# Side-chain replacements in a nanobody against an S4 domain protein

The target is an RNA-binding S4 domain-containing protein from an Acidobacteriota bacterium.

Target sequence: MSDPVRLDIWLDIACLFKTRSEAQRECKVGRVSVNGVVAKPHRELRVGDELVISRPAGRKQLIVVRGLADIHIARTEARALYEDRTPLPSAAEVESRQLERVFRAINKPVKRLDRRNQRNVAKRKWTT

Starting nanobody, numbered sequentially rather than by an antibody scheme: QVQLQESGGGLVQAGGSLRLSCTASGRTSSIKSMGWFRQAPGKDREFVAAIILSSGSTDNAGSVKGRFTISRDNAKNTVYLQMNSLKPEDTAVYYCAASEIYSFSTEELYKYWGQGTQVTVSS

This is the structural model for those sequences.
């Protein structure tokens, strides 16, 4: 079949993480899913796979794989390896966040620590 | 260096068929994907079809799905585009492209390009 590329290697080559070790660690803690399933670092990728990467502050990055490379390439080529489909905030969401920022500046925020690992519930994408 | 040579273009009536060929020469062992892009006058170049040479997996643009078929002959370093049920809208210069990266429709990943071959579909 095709020549597969490991998830951890690809994430590093695509510059979605700074190093392969960081990509490996983030996969092991469940912060990367492939096609709706939390994926191990050795998961083999295919062109067209959909990734969800959990980012700081509870953000999710939605990525579609557009190319596979197994060696480091120029940064401009690395940017072409994927399409970022992360939804932009709506105008209402932007306004709501701006109002919240003003409120916090006036009333001093209450600190909260969030230590839970986030897990994506796997959506089954099995096709018969 | 890789060089690509297209052939098989020409004039054909609507509803007709053509088969394009593209032969790669030079350092071809590094090529992972080959494909076809086209450019109509006054329009941007657009993806048509691509094939991953090792697996034979293909992808086609929606506008040509069911009418165009990409295939390969790895022994000859050649890919083919069989174009059936041609429409005037298919009139364009067709470019062969090759990539050292496994890819389908992402034009930026294609490093090598042919000179292009004209396909004209008359009504």
């Amino acid at each position: 079949m095709s020549d597969p590329v490991r998830l951890d290697i690809w994430l590093d080559i695509a510059c979605l993480f700074k190093t392969r070790s960081e990509a490996q660690r983030e996969c092991k803690v469940g912060r990367v899913s492939v096609n709706g399933v939390v994926a191990k670092p050795h998961r083999e990728l295919r062109v067209g796979d959909e990734l969800v990467i959990s980012r700081p502050a509870g953000r999710k990055q939605l990525i579609v794989v557009r190319g596979l490379a197994d060696i480091h390439i120029a940064r401009t080529e690395a940017r072409a390896l994927y399409e970022d489909r992360t939804p932009l905030p709506s105008a209402a969401e932007v306004e709501s966040r701006q109002l919240e920022r003003v409120f916090r500046a006036i009333n001093k925020p209450v600190k909260r620590l969030d230590r839970r690992n986030q897990r994506n519930v796997a959506k089954r994408k099995w096709t018969t | 260096q890789v060089q690509l040579q297209e052939s098989g273009g020409g004039l054909v009536q609507a509803g007709g068929s053509l088969r394009l060929s593209c032969t790669a020469s030079g350092r071809t062992s590094s090529i992972k994907s080959m494909g076809w892009f086209r450019q109509a006058p006054g329009k941007d170049r657009e993806f048509v079809a691509a094939i991953i040479l090792s697996s034979g997996s293909t992808d086609n643009a929606g506008s040509v799905k069911g009418r165009f078929t990409i295939s390969r002959d790895n022994a000859k370093n050649t890919v083919y585009l069989q174009m059936n049920s041609l429409k005037p809208e298919d009139t364009a210069v067709y470019y062969c492209a090759a990539s050292e990266i496994y890819s389908f429709s992402t034009e930026e990943l294609y490093k090598y390009w042919g000179q292009g071959t004209q396909v004209t579909v008359s009504s």

All structures and binding changes described here were predicted by computer, not measured in experiments.

## Step 1: S103→R + F104→A

Both replacements fell in the nanobody's CDR3, where S103 hydrogen-bonded to the backbone of target R66 and F104 rested against target V47. The variant was a poorer predicted binder, so the starting design remained the incumbent. It could not be placed reliably on the target. Arginine may have been too long for the serine's niche, or alanine too small to cover V47.

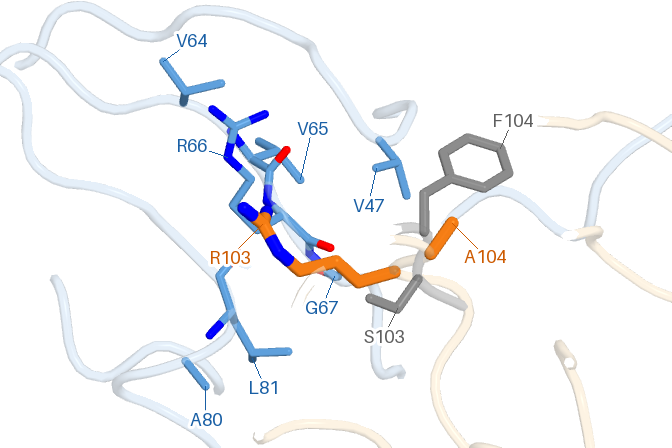
S103→R + F104→A overlaid on the earlier pose near target V47, R66 and G67, with old side chains gray, new ones orange and target residues blue. These views use one predicted model apiece and draw its polar contacts as dashes; a bond that most other predictions lack is treated as absent in the text.

## Step 2: E100→L

E100, in CDR3, had no consistent contact with the target. Replacing it left predicted binding about level, and the incumbent stayed. Leucine made no lasting contact either, but its neighbors shifted: binder I101 exchanged target G67 for A69, and binder S103 lost its bond to the R66 backbone. Position 100 seemed to influence the interface indirectly.

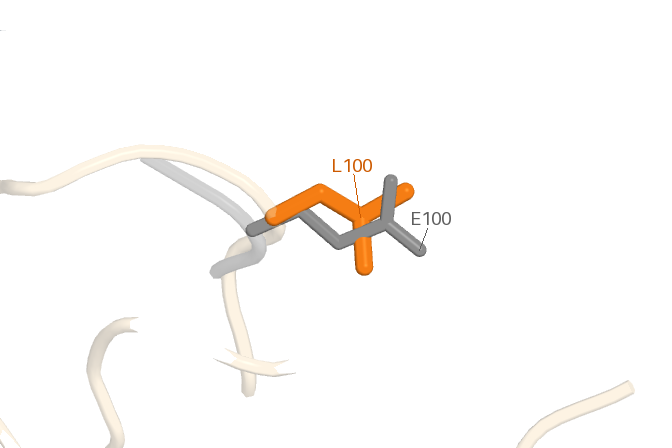
E100→L, with no target residue close enough to draw.

## Step 3: S29→F + I101→V

S29 in CDR1 had no steady partner, whereas I101 in CDR3 lay against target G67, L68 and L81. Together the replacements were predicted to strengthen binding, and this variant became the incumbent. F29 still made no regular contact, and V101 now sat against target A69. The shorter valine may have let the loop settle more comfortably, but an indirect contribution from F29 could not be excluded.

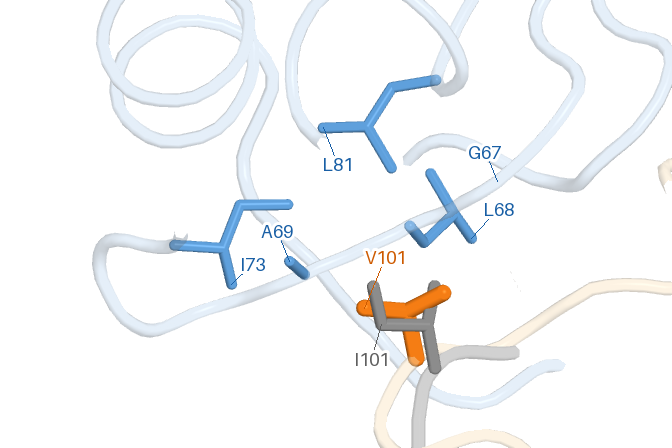
I101→V beside target G67, L68, A69 and L81.

## Step 4: S103→T + L109→T

Binder S103 supplied the hydrogen bond to the target's R66 backbone, and L109, farther along CDR3, covered A80 and L81 on a target helix. The predicted effect was strongly negative, with no dependable binding arrangement, and the pair was dropped. Threonine preserves serine's hydroxyl but is shorter and more polar than leucine. Lost hydrophobic coverage of the helix was therefore a plausible cause, though this step could not separate the replacements.

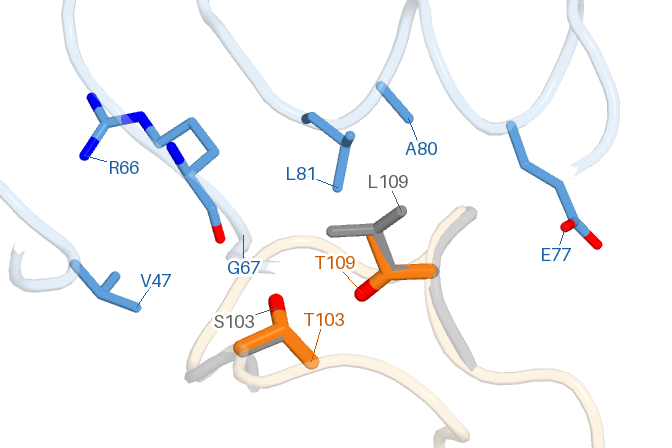
S103→T + L109→T overlaid on the earlier pose, near target R66, A80 and L81.

## Step 5: I52→Y

In CDR2, I52 only grazed target D3. The tyrosine variant ranked about the same and was not kept. Its larger side chain brushed target D3, V47 and L68 without settling firmly against them. Meanwhile, the hydrogen bond to the target's R66 backbone passed from binder S103 to T106. The site apparently had room for a ring but offered little reward for one.

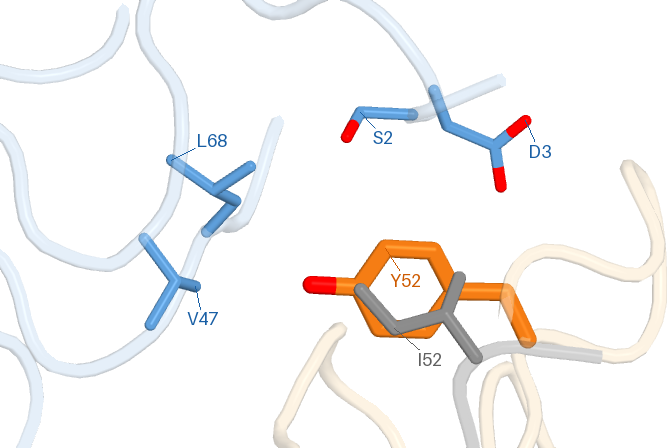
I52→Y near target D3, V47 and L68.

## Step 6: V101→F + F104→G

The incumbent's V101 leaned on target A69, and its F104 on target V47. This combination ranked far worse and was discarded. No trustworthy complex emerged. Phenylalanine may have crowded the space that valine occupied, while glycine removed the side chain covering V47 and probably loosened CDR3. Either could account for the result.

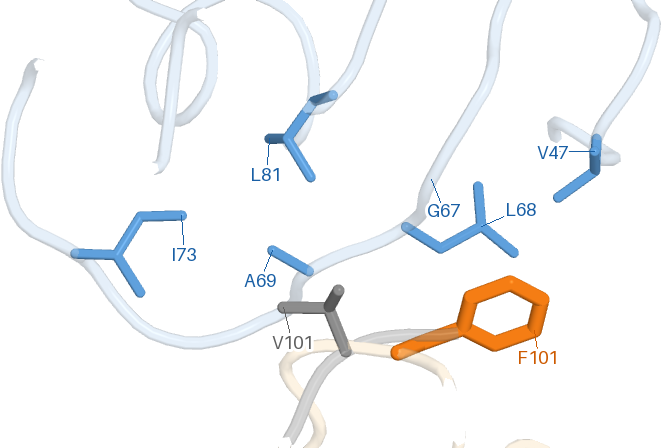
V101→F among target V47, L68, A69 and L81.

## Step 7: Y102→L

Y102 in CDR3 lay against target D3 and L68, and its main chain hydrogen-bonded to that of L68. Leucine was expected to hurt binding, so tyrosine stayed. L102 nevertheless kept both partners and the backbone bond, leaving no obvious explanation in the contacts. Tyrosine's broad ring or its hydroxyl may have provided a fit that leucine could not match.

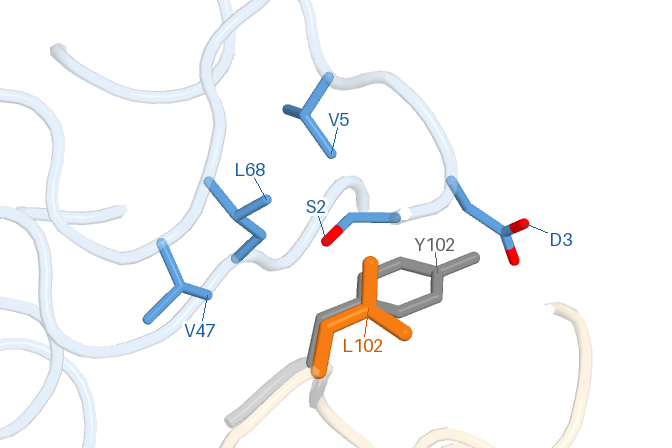
Y102→L beside target D3 and L68.

## Step 8: S55→H

S55 in CDR2 made only glancing contact with M1 and D3 at the target's N-terminus. Histidine made no appreciable difference to predicted binding, and the incumbent held. H55 did nestle against M1 and form a hydrogen bond with D3. A chain end is often mobile and exposed to water, which may explain why these added contacts brought so little.

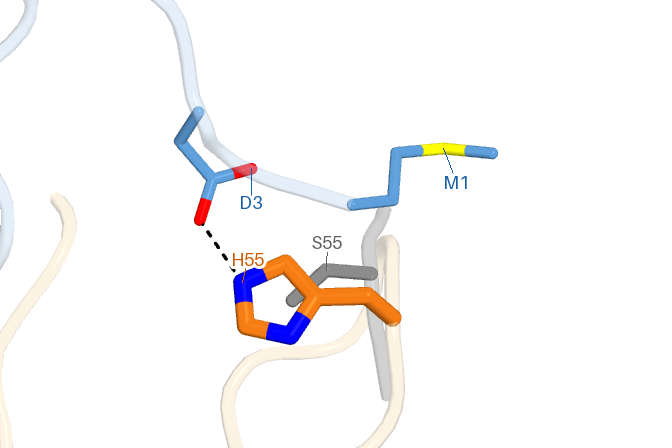
S55→H with target M1 and D3.

## Step 9: S103→N + T106→I

Both CDR3 residues engaged target R66: S103 bonded to its backbone, and T106 rested against it. The result was a much poorer predicted binder, whose position on the target was uncertain, and it was set aside. Asparagine can form hydrogen bonds, but with a different reach and geometry from serine, while isoleucine removed a second hydroxyl nearby. Their individual effects remained unknown.

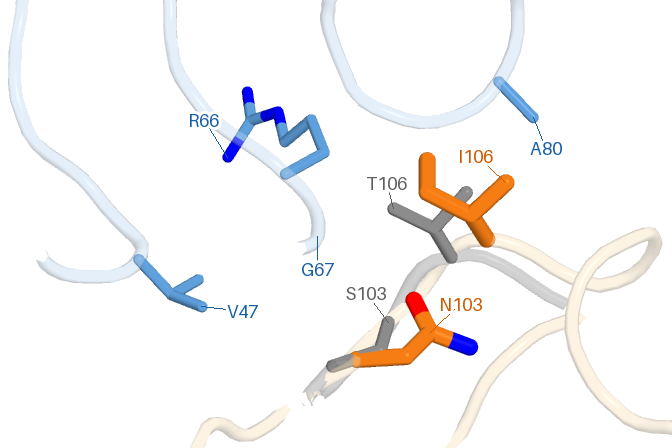
S103→N + T106→I around target R66, G67 and A80.

## Step 10: Y102→P

Binder Y102 combined side-chain contacts to target D3 and L68 with a backbone hydrogen bond to L68. Proline was predicted to weaken binding severely and was rejected. The variant had no well-defined placement. Proline lacks a backbone NH and restricts the chain's shape, so it probably disrupted the main-chain pairing that leucine had preserved, besides removing the aromatic ring.

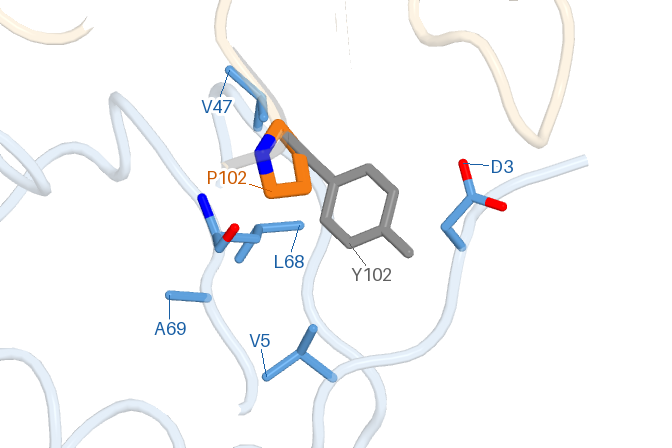
Y102→P overlaid on the earlier pose, near target D3, V47 and L68.

## Step 11: S103→D

This step changed only the binder serine that bonded to the target's R66 backbone. Aspartate ranked far worse, gave no reliable complex and was not retained. A negative charge near an arginine might look attractive, but serine's partner had been the main chain. A carboxylate cannot donate a hydrogen bond as a hydroxyl does, and it may also have been costly to bury near target V47.

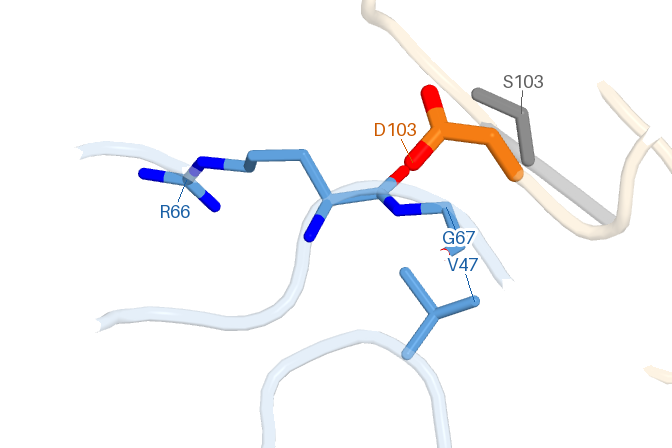
S103→D overlaid on the earlier pose, beside target V47, R66 and G67.

## Step 12: V101→R + E108→S

Within CDR3, V101 touched target A69, while E108 just skimmed target A80. The pair was expected to hurt binding badly, and the incumbent was unchanged. The modelling found no convincing way to seat the variant. A long, charged arginine seemed ill suited to valine's small nonpolar contact, although losing the glutamate could also have mattered.

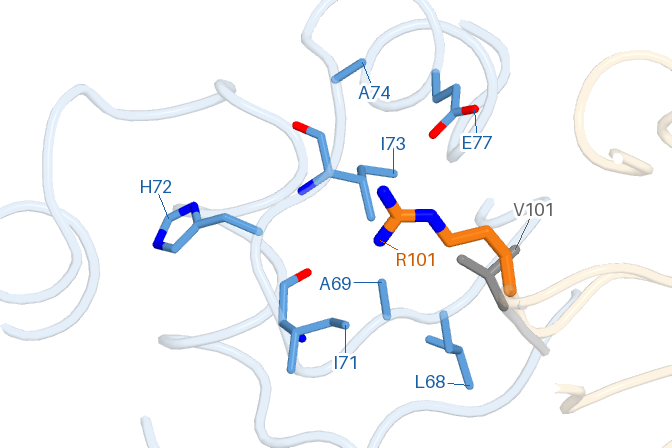
V101→R overlaid on the earlier pose, near target L68, A69, I73 and E77.

## Step 13: S54→Y

S54 in CDR2 formed a hydrogen bond with target D3. With tyrosine, the predicted effect was negative, so serine was retained. The variant's binding position was unresolved. Both side chains carry a hydroxyl, but tyrosine holds it much farther from the backbone, probably too far to reproduce serine's bond without moving the loop.

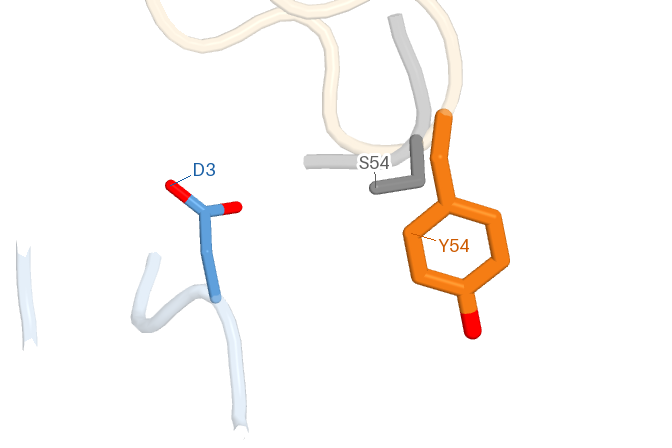
S54→Y next to target D3.

## Step 14: Y102→F + S103→R

These CDR3 neighbors held one stretch of target loop, Y102 at L68 and S103 at the R66 backbone, with Y102 also reaching target D3. Predicted binding weakened sharply, no credible placement was found, and the variant was abandoned. Phenylalanine removed only a hydroxyl, whereas arginine added length and charge and had also appeared in the poorer variant of step 1. That made arginine the likelier cause, though it was never tested alone.

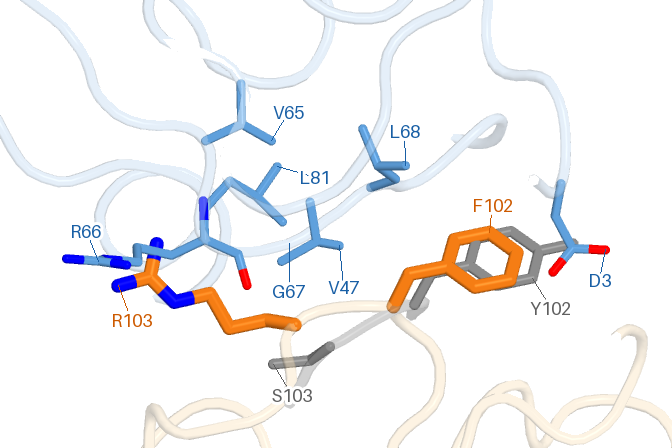
Y102→F + S103→R overlaid on the earlier pose, near target D3, R66 and L68.

## Step 15: S55→K + T106→R

S55 in CDR2 lightly touched target M1 and D3, and T106 in CDR3 lay against target R66. The predicted effect was neutral, leaving the incumbent in place. K55 merely brushed the target's first three residues. R106 contacted target R66 and A80 and hydrogen-bonded to the backbones of A80 and Y82, but it also approached the positively charged target R79. Repulsion may have offset the new bonds.

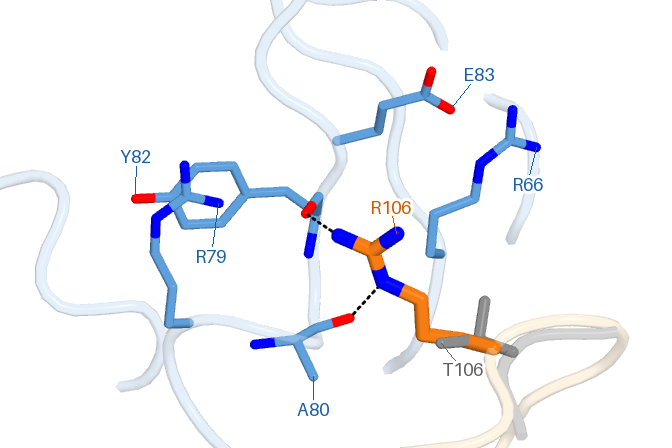
T106→R among target R66, R79, A80 and Y82.

## Step 16: E100→L

The replacement from step 2 returned, now in a nanobody carrying F29 and V101, where E100 still had no steady target contact. This time the variant was a better predicted binder and became the incumbent. L100 did not engage the target itself, but binder K111 gained a salt bridge with target E77. Removing the glutamate may have freed that lysine or adjusted the loop. The contrast with step 2 suggested that the benefit depended on the earlier replacements.

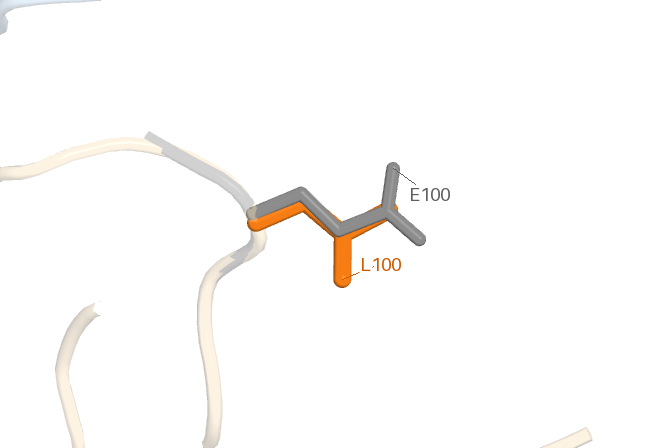
E100→L, shown without target residues because none lies near enough.

## Step 17: S103→T

In the new incumbent, S103 still hydrogen-bonded to the target's R66 backbone. The threonine variant ranked better and was carried forward. T103 kept that bond, although binder Y102 lost a hydrogen bond to target D3. Threonine's extra methyl group may have steadied the hydroxyl or filled a little space, but the contacts did not establish why it helped. This result pointed to L109→T as the problem in step 4, with the caveat that L100 had been absent then.

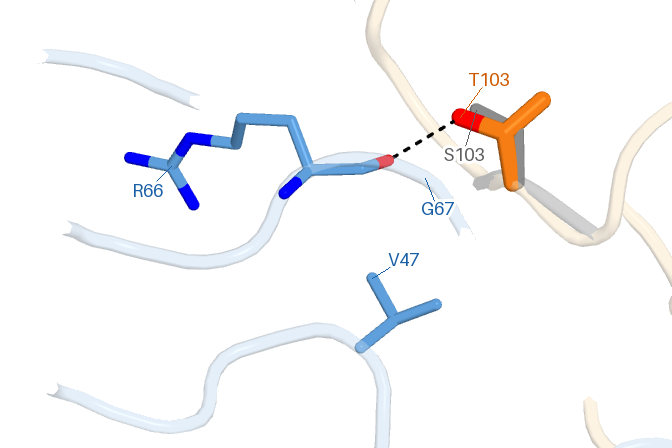
S103→T beside target V47, R66 and G67.

## The resulting nanobody

The best design carried S29→F + E100→L + I101→V + S103→T. It was a far better predicted binder than the starting nanobody, although its modelled interface was only moderately certain.

Final sequence: QVQLQESGGGLVQAGGSLRLSCTASGRTFSIKSMGWFRQAPGKDREFVAAIILSSGSTDNAGSVKGRFTISRDNAKNTVYLQMNSLKPEDTAVYYCAASLVYTFSTEELYKYWGQGTQVTVSS

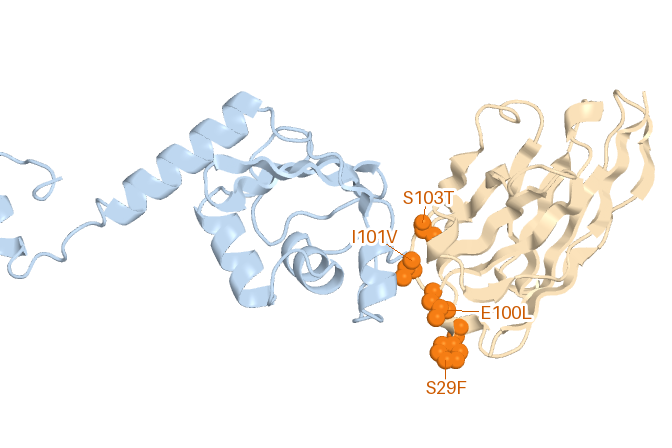
The final complex, with the target pale blue, the nanobody pale orange and side chains that differ from the start as orange spheres.

## What this target wants from a binder

The predictions favored a CDR3 fitted closely along the target's R66–A69 loop. That meant tyrosine at binder position 102, covering target D3 and L68 and pairing with the L68 backbone, and a small hydroxyl side chain at 103, preferably threonine, bonded to the R66 backbone. Nonpolar contacts surrounded this core: binder V101 on target A69, F104 on V47, and L109 on A80 and L81. The case for those three rested on their contacts and on paired replacements, so their separate contributions were uncertain.

At the edges, the favored design had binder S54 for target D3, T106 against R66, and K111 bridging to E77, with leucine at 100 helping indirectly once F29 and V101 were present. Larger residues at binder positions 52, 55 and 106 were tolerated without predicted gain.

The clearest things to avoid, according to the predictions, were proline or leucine at 102, aspartate at 103 and tyrosine at 54. Paired replacements also cautioned against phenylalanine or arginine at 101, arginine or asparagine at 103, a tiny residue at 104 and a polar one at 109.